The binder, a nanobody, covered a surface of helices and loops on an HD domain-containing protein. Acidic side chains filled much of this site, alongside several tyrosines and a few basic residues. All structures and binding effects described here were predicted by computation, and none was measured.

Target sequence: MSTIGAGILAAMPLHTLSDVHGESGLRQRLSLEAERKLPDPERVSAALDFAAELHREDAYGREPYLNHLLRVSIRIVSHYEVHDTDVVVAGLLHDAAEDHAAELAGPHATPAEQTTAALAALTTRFGPRVANLVAAVTNPASEPGEDRHIRYREHVAAALERDPWARVVKISDFTDNGVGILYADEQAVMHKLATKYRPLTGVYRDLITRADTPLAAHVKQHILDQLDTADARFDAILGGAND

Starting binder sequence: EVQLVESGGGLVQPGGSLRLSCAASGRAVSSLIMAWYRQAPGKGRELVAGITNRGDTEYADSVKGRFTISRDNAKNTLYLQMNSLRPEDTAVYYCAARYRRYPFDDDFDESTMAYWGQGTLVTVSS

The predicted pose of the binder on its target:
Amino acid sequence: MSTIGAGILAAMPLHTLSDVHGESGLRQRLSLEAERKLPDPERVSAALDFAAELHREDAYGREPYLNHLLRVSIRIVSHYEVHDTDVVVAGLLHDAAEDHAAELAGPHATPAEQTTAALAALTTRFGPRVANLVAAVTNPASEPGEDRHIRYREHVAAALERDPWARVVKISDFTDNGVGILYADEQAVMHKLATKYRPLTGVYRDLITRADTPLAAHVKQHILDQLDTADARFDAILGGAND
Amino acid sequence: EVQLVESGGGLVQPGGSLRLSCAASGRAVSSLIMAWYRQAPGKGRELVAGITNRGDTEYADSVKGRFTISRDNAKNTLYLQMNSLRPEDTAVYYCAARYRRYPFDDDFDESTMAYWGQGTLVTVSS
């Protein structure tokens, strides 16, 4: 295992870091950022180990799901300049209740009981603020006959209006999906994903520009530029306005 | 690593009911995207019903209102309740499962299914 220089790691775009150095490079990058910038970096290591086990068989395209979680949290601490350990930990855990509520809750219960029990388990392990951030970005199961993607958009918009720090977590998540869409490398999947993601960019533009979004002005502009990049990629995949 | 075993098939008269079971091992059913497929003699395999890891369901038009997919997390088992059975429901029924691979990648495309049971025969005849 080779050690990558801290300056190189810090200069490398996140999807390039994933592509060239994989999970090991992403772990090194997050560890360096947490040690330098956060008051209690051991909490990041604990959350990372927990997320790694929980998502051990989950994929994000051709890479482990953990790589997506790593990029989300690195973006929060490094690109967004958020030196708040709870928010960085919530980045690693943001899909824990969404994807694995039953595992966290145990082998019984309806979906409604599972989510509540999963969030209680996260509260016990990582504290109430982390669990509340995860709760704010966790979407409930759809009712039969509902359009899952419309319900998702409506829930995201409402929940994130109420919780500015959850907004930060979810914007990092969406940015990773959007700017990273070309790395998926399956054209039919890209088309399906772009169709679903494209309507969300306006929602996130509205959220990022709110006065109560707790980010510096230059960070907000960086995020808007990233959303423009994502839109350009979605448009290329979908064939543009004349297709 | 994930193993699926179907049971509950058999012979039933038109208008009758059957409940198929799919016992899973190796992974909790609550963490899987799971579905029932069927293959009638001389036909391709088709989706009957699916359930995502979050509990969202989808049904083929031909079975809506008659069939119900569900799961029991404590027993680690997927079910298909089949009511008002018709002769055209006669098929081998397969349980299938996979992991989610992307956000929003929770459809029931047969080609993405990684784990399959051996099937259970349902015959509907008068």
């Amino acid at each position: 295992m080779s050690t990558i220089g801290a300056g190189i790691l810090a200069a490398m775009p996140l999807h390039t870091l994933s592509d060239v150095h994989g999970e090991s490079g992403l772990r090194q990058r997050l560890s360096l950022e947490a040690e330098r910038k956060l008051p209690d970096p051991e909490r990041v290591s604990a959350a990372l180990d927990f997320a790694a086990e929980l998502h051990r068989e989950d994929a994000y395209g051709r890479e482990p799901y953990l790589n997506h979680l790593l990029r989300v949290s690195i973006r929060i601490v490094s690109h967004y300049e958020v030196h708040d350990t709870d928010v960085v930990v919530a980045g690693l855990l943001h899909d824990a209740a969404e994807d694995h509520a039953a595992e966290l809750a145990g082998p019984h219960a309806t979906p409604a009981e599972q989510t509540t029990a999963a969030l209680a388990a996260l509260t016990t392990r990582f504290g109430p603020r982390v669990a509340n951030l995860v709760a704010a970005v966790t979407n409930p199961a759809s009712e039969p006959g509902e359009d899952r993607h419309i319900r998702y958009r409506e829930h995201v918009a409402a929940a994130l209006e109420r919780d500015p720090w959850a907004r930060v977590v979810k914007i990092s998540d969406f940015t990773d999906n959007g700017v990273g869409i070309l790395y998926a490398d399956e054209q039919a999947v890209m088309h399906k994903l772009a169709t679903k993601y494209r309507p969300l960019t306006g929602v996130y533009r509205d959220l990022i520009t709110r006065a109560d979004t707790p980010l510096a002005a230059h960070v907000k502009q960086h995020i808007l530029d990233q959303l423009d990049t994502a839109d350009a990629r979605f448009d290329a995949i979908l064939g543009g306005a004349n297709d | 690593e994930v193993q699926l075993v179907e049971s509950g098939g058999g012979l039933v008269q038109p208008g009758g009911s059957l409940r198929l079971s799919c016992a899973a091992s190796g992974r909790a059913v609550s963490s899987l995207i799971m579905a029932w497929y069927r293959q009638a003699p001389g036909k391709g395999r088709e989706l009957v019903a699916g359930i995502t890891n979050r509990g969202d369901t989808e049904y083929a038009d031909s079975v809506k209102g008659r069939f119900t997919i569900s799961r029991d997390n404590a027993k680690n088992t997927l079910y298909l309740q089949m009511n008002s059975l018709r002769p055209e429901d006669t098929a081998v029924y397969y349980c299938a499962a996979r992991y989610r691979r992307y956000p929003f990648d929770d459809d029931f495309d047969e080609s993405t299914m990684a784990y399959w049971g051996q099937g259970t025969l349902v015959t509907v005849s008068s």

Numbering runs sequentially along each chain and follows no antibody scheme. At the start, the binder's R27, R54 and R100 formed salt bridges with target E57, E98 and D99, respectively. The binder's Y102, P103 and F104 lay against largely aromatic and aliphatic groups, while its D106 and D107 paired with target R148 and K192.

In trial 1, when N53->K was applied to the binder, predicted binding stayed flat. This CDR2 asparagine had hydrogen-bonded to the backbone of target D99. Lysine rested against D99 and formed a salt bridge with target D58, apparently an even trade. The starting sequence remained the working design.

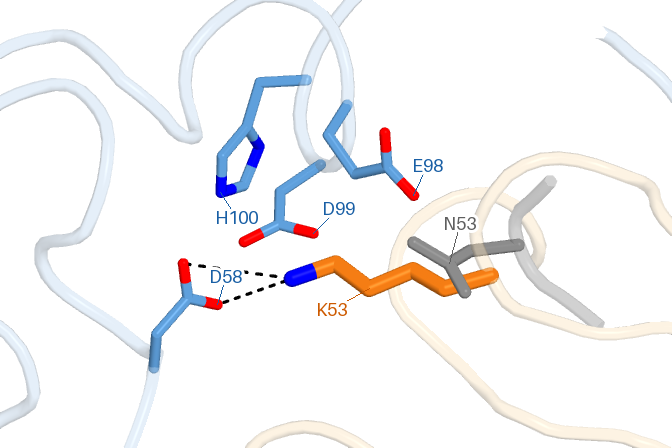
N53->K near target D58, E98, D99 and H100, with the old side chain gray, the new one orange and target residues blue. Here and below, any dashes link polar atoms that lie close in one sampled model; the text counts only contacts that most of the models share.

Trial 2, Y99->W with D105->P, showed a loss in predicted affinity. In CDR3, Y99 had only grazed target E57, and D105 had no stable partner. The variant could not be placed reliably. Either the larger ring or proline's backbone constraint may have disturbed the loop.

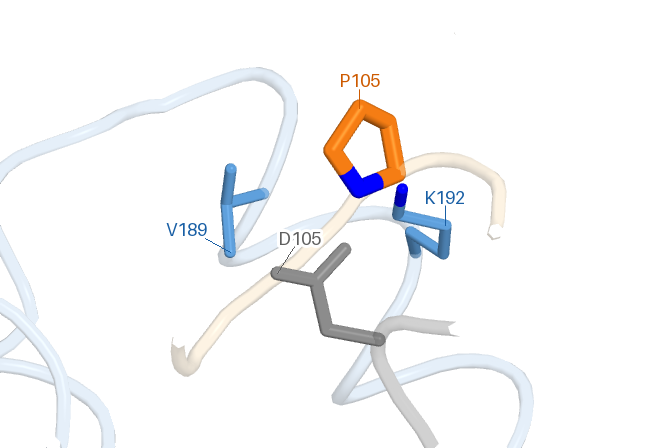
D105->P with target V189 and K192.

For A28->V in trial 3, the prediction was that binding went up. Alanine at this CDR1 position had made no lasting contact, whereas valine's larger branched side chain reached target R56. Binder S31 also gained a hydrogen bond to target H100, and binder R100 a backbone hydrogen bond with target A59, suggesting a better overall seating. V28 entered the working design.

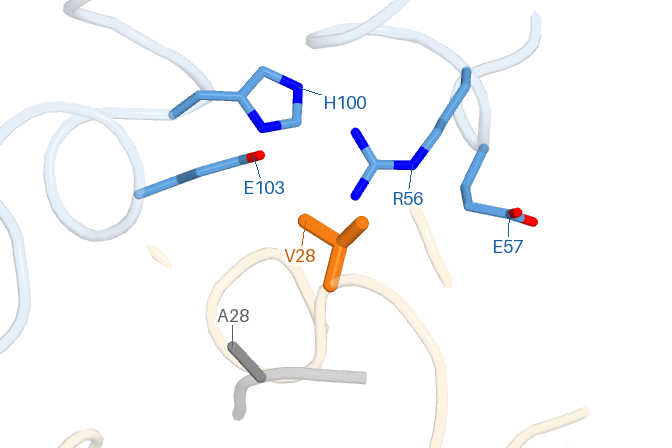
A28->V with target R56, E57, H100 and E103.

Trial 4, D106->E, had a computed affinity similar to the working design's. Either acid at this CDR3 position paired with target R148, and the longer glutamate also lay against it. Elsewhere, binder N73 met target A102, but binder D109 lost its salt bridge to target K192. D106 was retained.

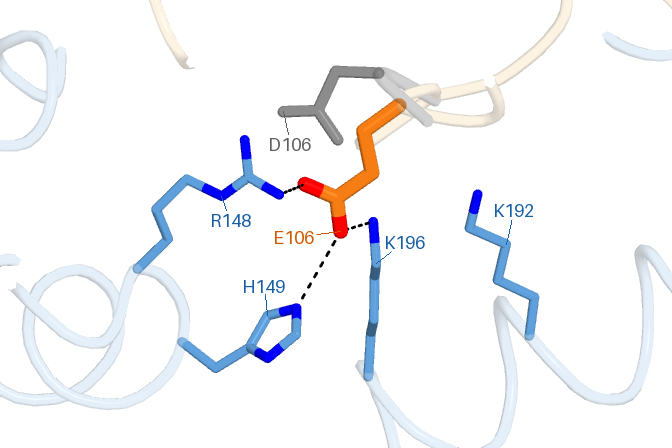
D106->E with target R148, H149, K192 and K196.

In trial 5, N53->K, now alongside V28, appeared to compromise modelled binding. Lysine made the same exchange of contacts at target D58 and D99 as before, but binder S31 lost its recently acquired hydrogen bond to target H100. That may be why a previously neutral mutation now carried a cost.

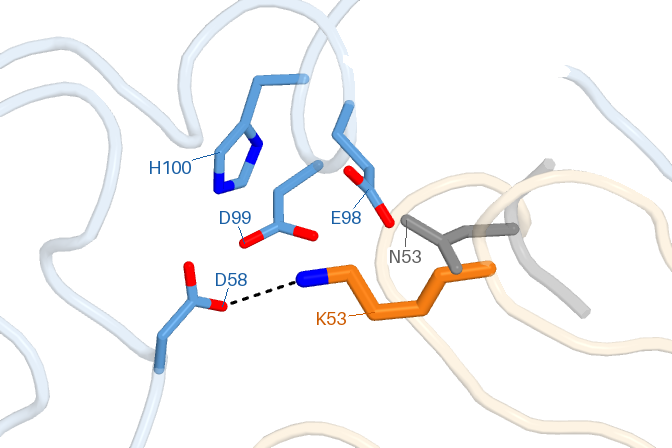
N53->K with target D58, E98, D99 and H100.

When the binder took on N53->Y and P103->F in trial 6, the result was a large loss of predicted binding. N53 had bonded to the target D99 backbone, and P103 in CDR3 had nestled against target Y60, Y65 and N177. No dependable pose emerged. The new aromatic rings may have crowded the interface, though their effects could not be separated.

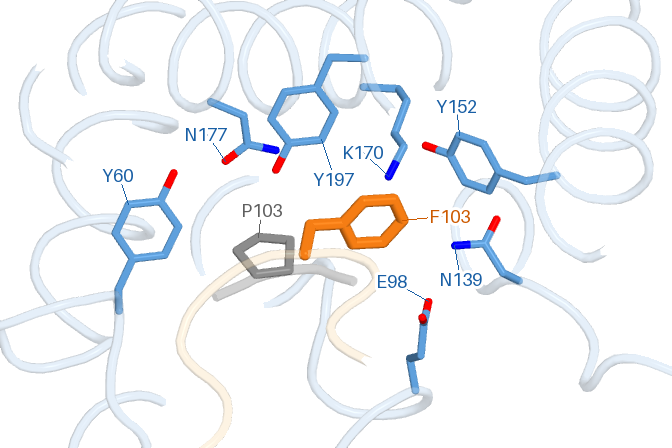
P103->F with target residues including Y60, N177 and Y197.

With S31->I applied in trial 7, expected binding fell sharply. The CDR1 serine had hydrogen-bonded to target H100, which isoleucine's bulkier, nonpolar side chain cannot do. The variant's placement was uncertain, so a poor fit at this polar spot was only an inference.

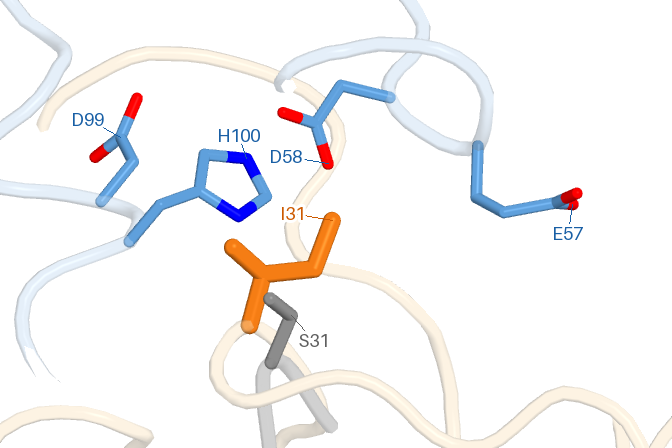
S31->I with target E57, D58, D99 and H100.

Trial 8, Y99->F, showed essentially no change in predicted affinity. Both rings lay against target E57, suggesting that the hydroxyl was dispensable. The binder lost salt bridges from R27 to target E57 and from D109 to target K192, plus R54's packing against target N139, without evident cost. Y99 stayed.

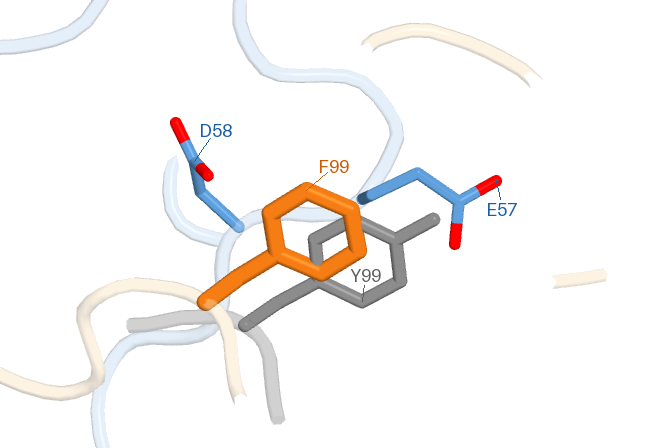
Y99->F with target E57 and D58.

For V28->A with S31->I in trial 9, computed binding was down. Alanine gave up the contact with target R56, and isoleucine merely brushed target E57 and H100 in place of serine's hydrogen bond. Binder R54 also lost its hold on target N139. The direction agreed with the single mutations, but the contacts did not explain why the pair fared less badly than S31->I alone.

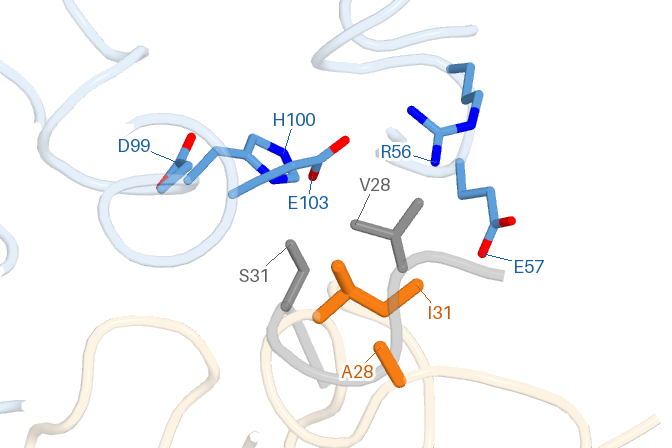
S31->I and V28->A with target R56, E57, D99, H100 and E103.

Trial 10, D107->E, was similar to the working design in modelled affinity. The longer CDR3 acid kept the salt bridge to target K192 and added one to target K196, while binder P103 lost contact with target Y65. The extra charge pair brought no net benefit, and the mutation was not kept.

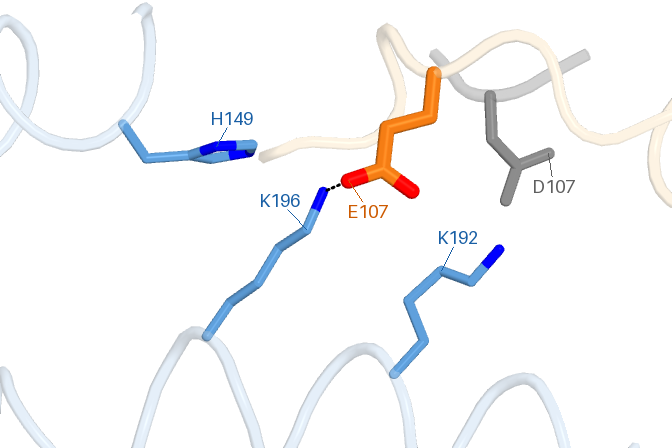
D107->E with target H149, K192 and K196.

In trial 11, R54->Y with F104->Y appeared to weaken predicted binding. In CDR2, R54 had paired with target E98 and hydrogen-bonded to the backbone of target N139 and P140, whereas tyrosine scarcely reached E98. In CDR3, Y104 stayed against target Y152 but exchanged F104's contacts with target K196 and Y197 for packing and a hydrogen bond at target K170. Losing the arginine's network was a plausible cause, although neither mutation was tested alone.

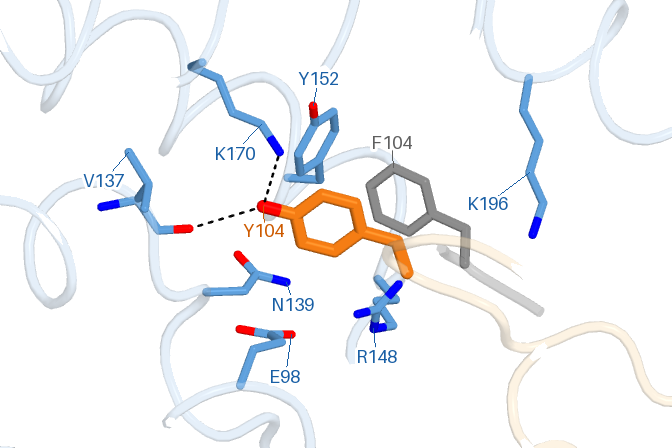
F104->Y with target residues including Y152, K170 and K196.

Giving the binder D106->Y in trial 12 resulted in no real change in expected binding. The salt bridge to target R148 gave way to a hydrogen bond with target D99, and binder R54 lost some contact with target N139 and P140. A negative charge at binder position 106 thus seemed optional, but the working design kept D106.

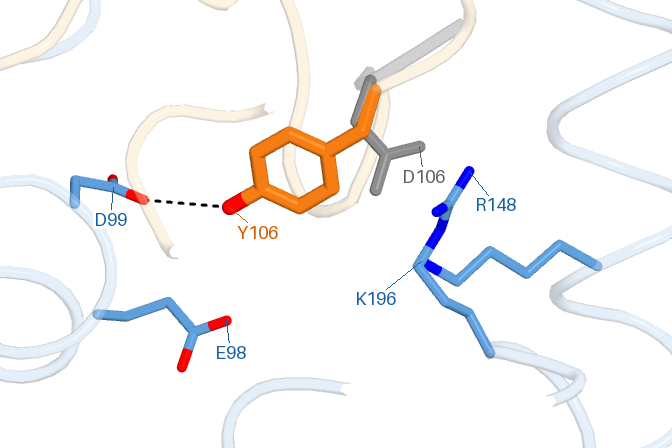
D106->Y with target E98, D99, R148 and K196.

When V28->A and Y102->P were applied in trial 13, predicted binding went down. V28 had touched target R56, while Y102 had rested on target Y60, G61, A184, V189 and L193 and bonded to the target D185 backbone. The variant had no trustworthy pose. Undoing the favorable valine probably contributed, leaving proline's share unclear.

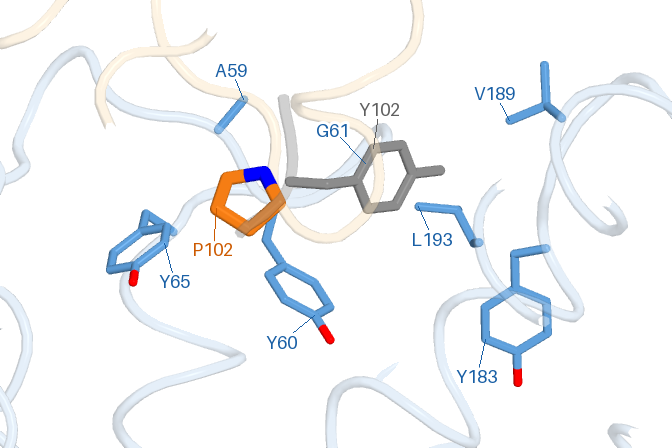
Y102->P with target residues including Y60, G61, V189 and L193.

Trial 14, R100->K with Y102->S, showed a gain in computed affinity. Lysine kept arginine's bonds to target A59 and D99, added a salt bridge to target D95 and a hydrogen bond to target Y65, and packed among target D58, Y65 and D99. Serine gave up the tyrosine's broad packing, instead touching target Y65 and pairing its backbone with target A59 and G61.

Binder F104 took over the contacts with target A184, V189 and L193, while binder S31 and R101 lost hydrogen bonds. Lysine's compact charged tip may have suited the acidic cluster, and serine may have let CDR3 resettle, but neither could be credited alone. Both entered the working design.

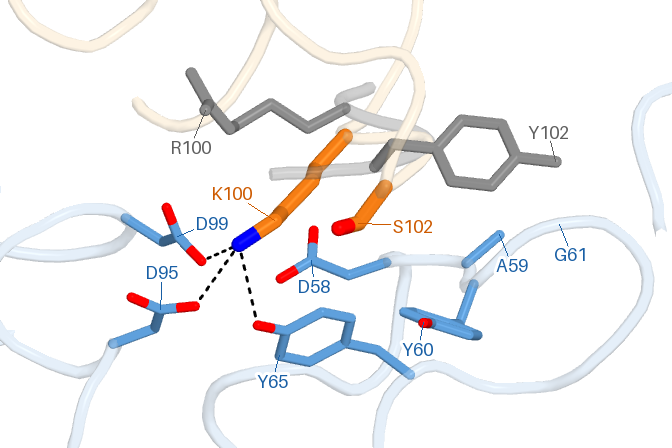
R100->K and Y102->S with target D58, A59, Y60, G61, Y65, D95 and D99.

For Y99->A in trial 15, modelled binding was far down. Alanine still touched target E57, so the contacts did not account for the drop. Since phenylalanine had been tolerated, a ring of that size may have supported the shape of CDR3.

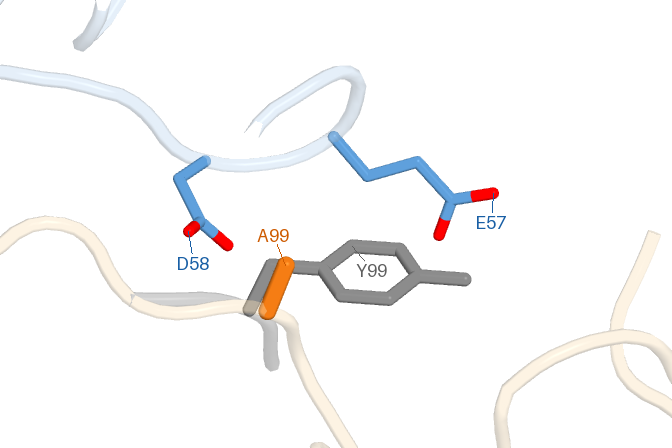
Y99->A with target E57 and D58.

Trial 16, S30->G, had a much higher predicted affinity than the working design. The CDR1 serine had only skimmed target A102 and E103, and glycine was similarly light on target D99 and A102. Nearby, however, binder R27 gained a hydrogen bond to the target L54 backbone and a salt bridge to target E103, which binder V28 now also touched. Binder F104 lost target A184 and L193. Glycine's backbone freedom perhaps let CDR1 settle more closely, and G30 was carried forward.

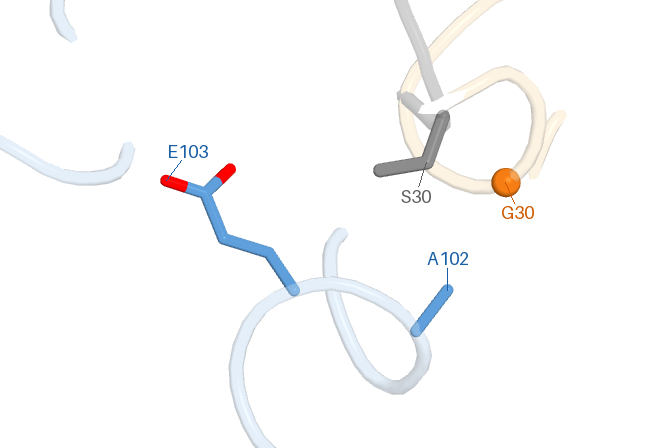
S30->G with target A102 and E103.

In trial 17, V28->T with Y99->R appeared to compromise computed binding severely. V28 had lain against target A102 and E103, and Y99 against target E57. The variant could not be positioned with confidence. Threonine made a nonpolar side chain polar and arginine removed the aromatic ring, and either could have been responsible.

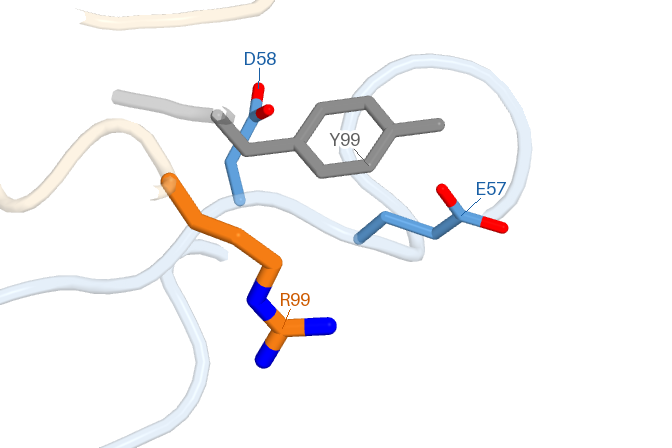
Y99->R with target E57 and D58.

The best design overall came from trial 16 and carried A28->V, S30->G, R100->K and Y102->S. Its predicted binding was far better than the start's, and its interface was modelled with confidence.

Final binder sequence: EVQLVESGGGLVQPGGSLRLSCAASGRVVGSLIMAWYRQAPGKGRELVAGITNRGDTEYADSVKGRFTISRDNAKNTLYLQMNSLRPEDTAVYYCAARYKRSPFDDDFDESTMAYWGQGTLVTVSS

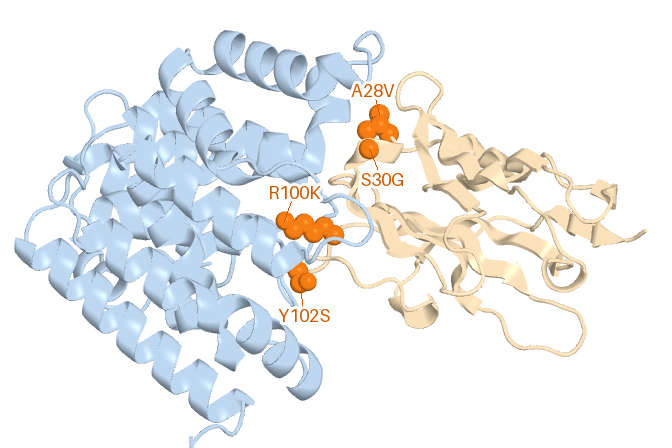
The whole final complex, with the target pale blue, the binder pale orange and side chains that differ from the start as orange spheres.

Against this target, the predictions favored a binder that met the acidic surface with well-placed positive charges: R27 at target E103, R54 at target E98, and K100 at target D95 and D99, the last in combination with a small S102. In CDR1 they favored a nonpolar valine at 28, glycine at 30 and a small polar serine at 31, whose hydrogen bond to target H100 was present again in the final complex. In CDR2, N53 held the target D99 backbone and D56 paired with target R148. Binder position 99 did best with tyrosine or phenylalanine, while 106 accepted glutamate or tyrosine and 107 accepted glutamate, all without gain.

The predictions argued against isoleucine at binder position 31, alanine at 28 or 99, and lysine at 53 once V28 was present. Proline at 102 or 105, aromatic replacements at 53, 54, 103 or 104, threonine at 28, and tryptophan or arginine at 99 appeared only in unfavorable pairs, so the case against each was less certain.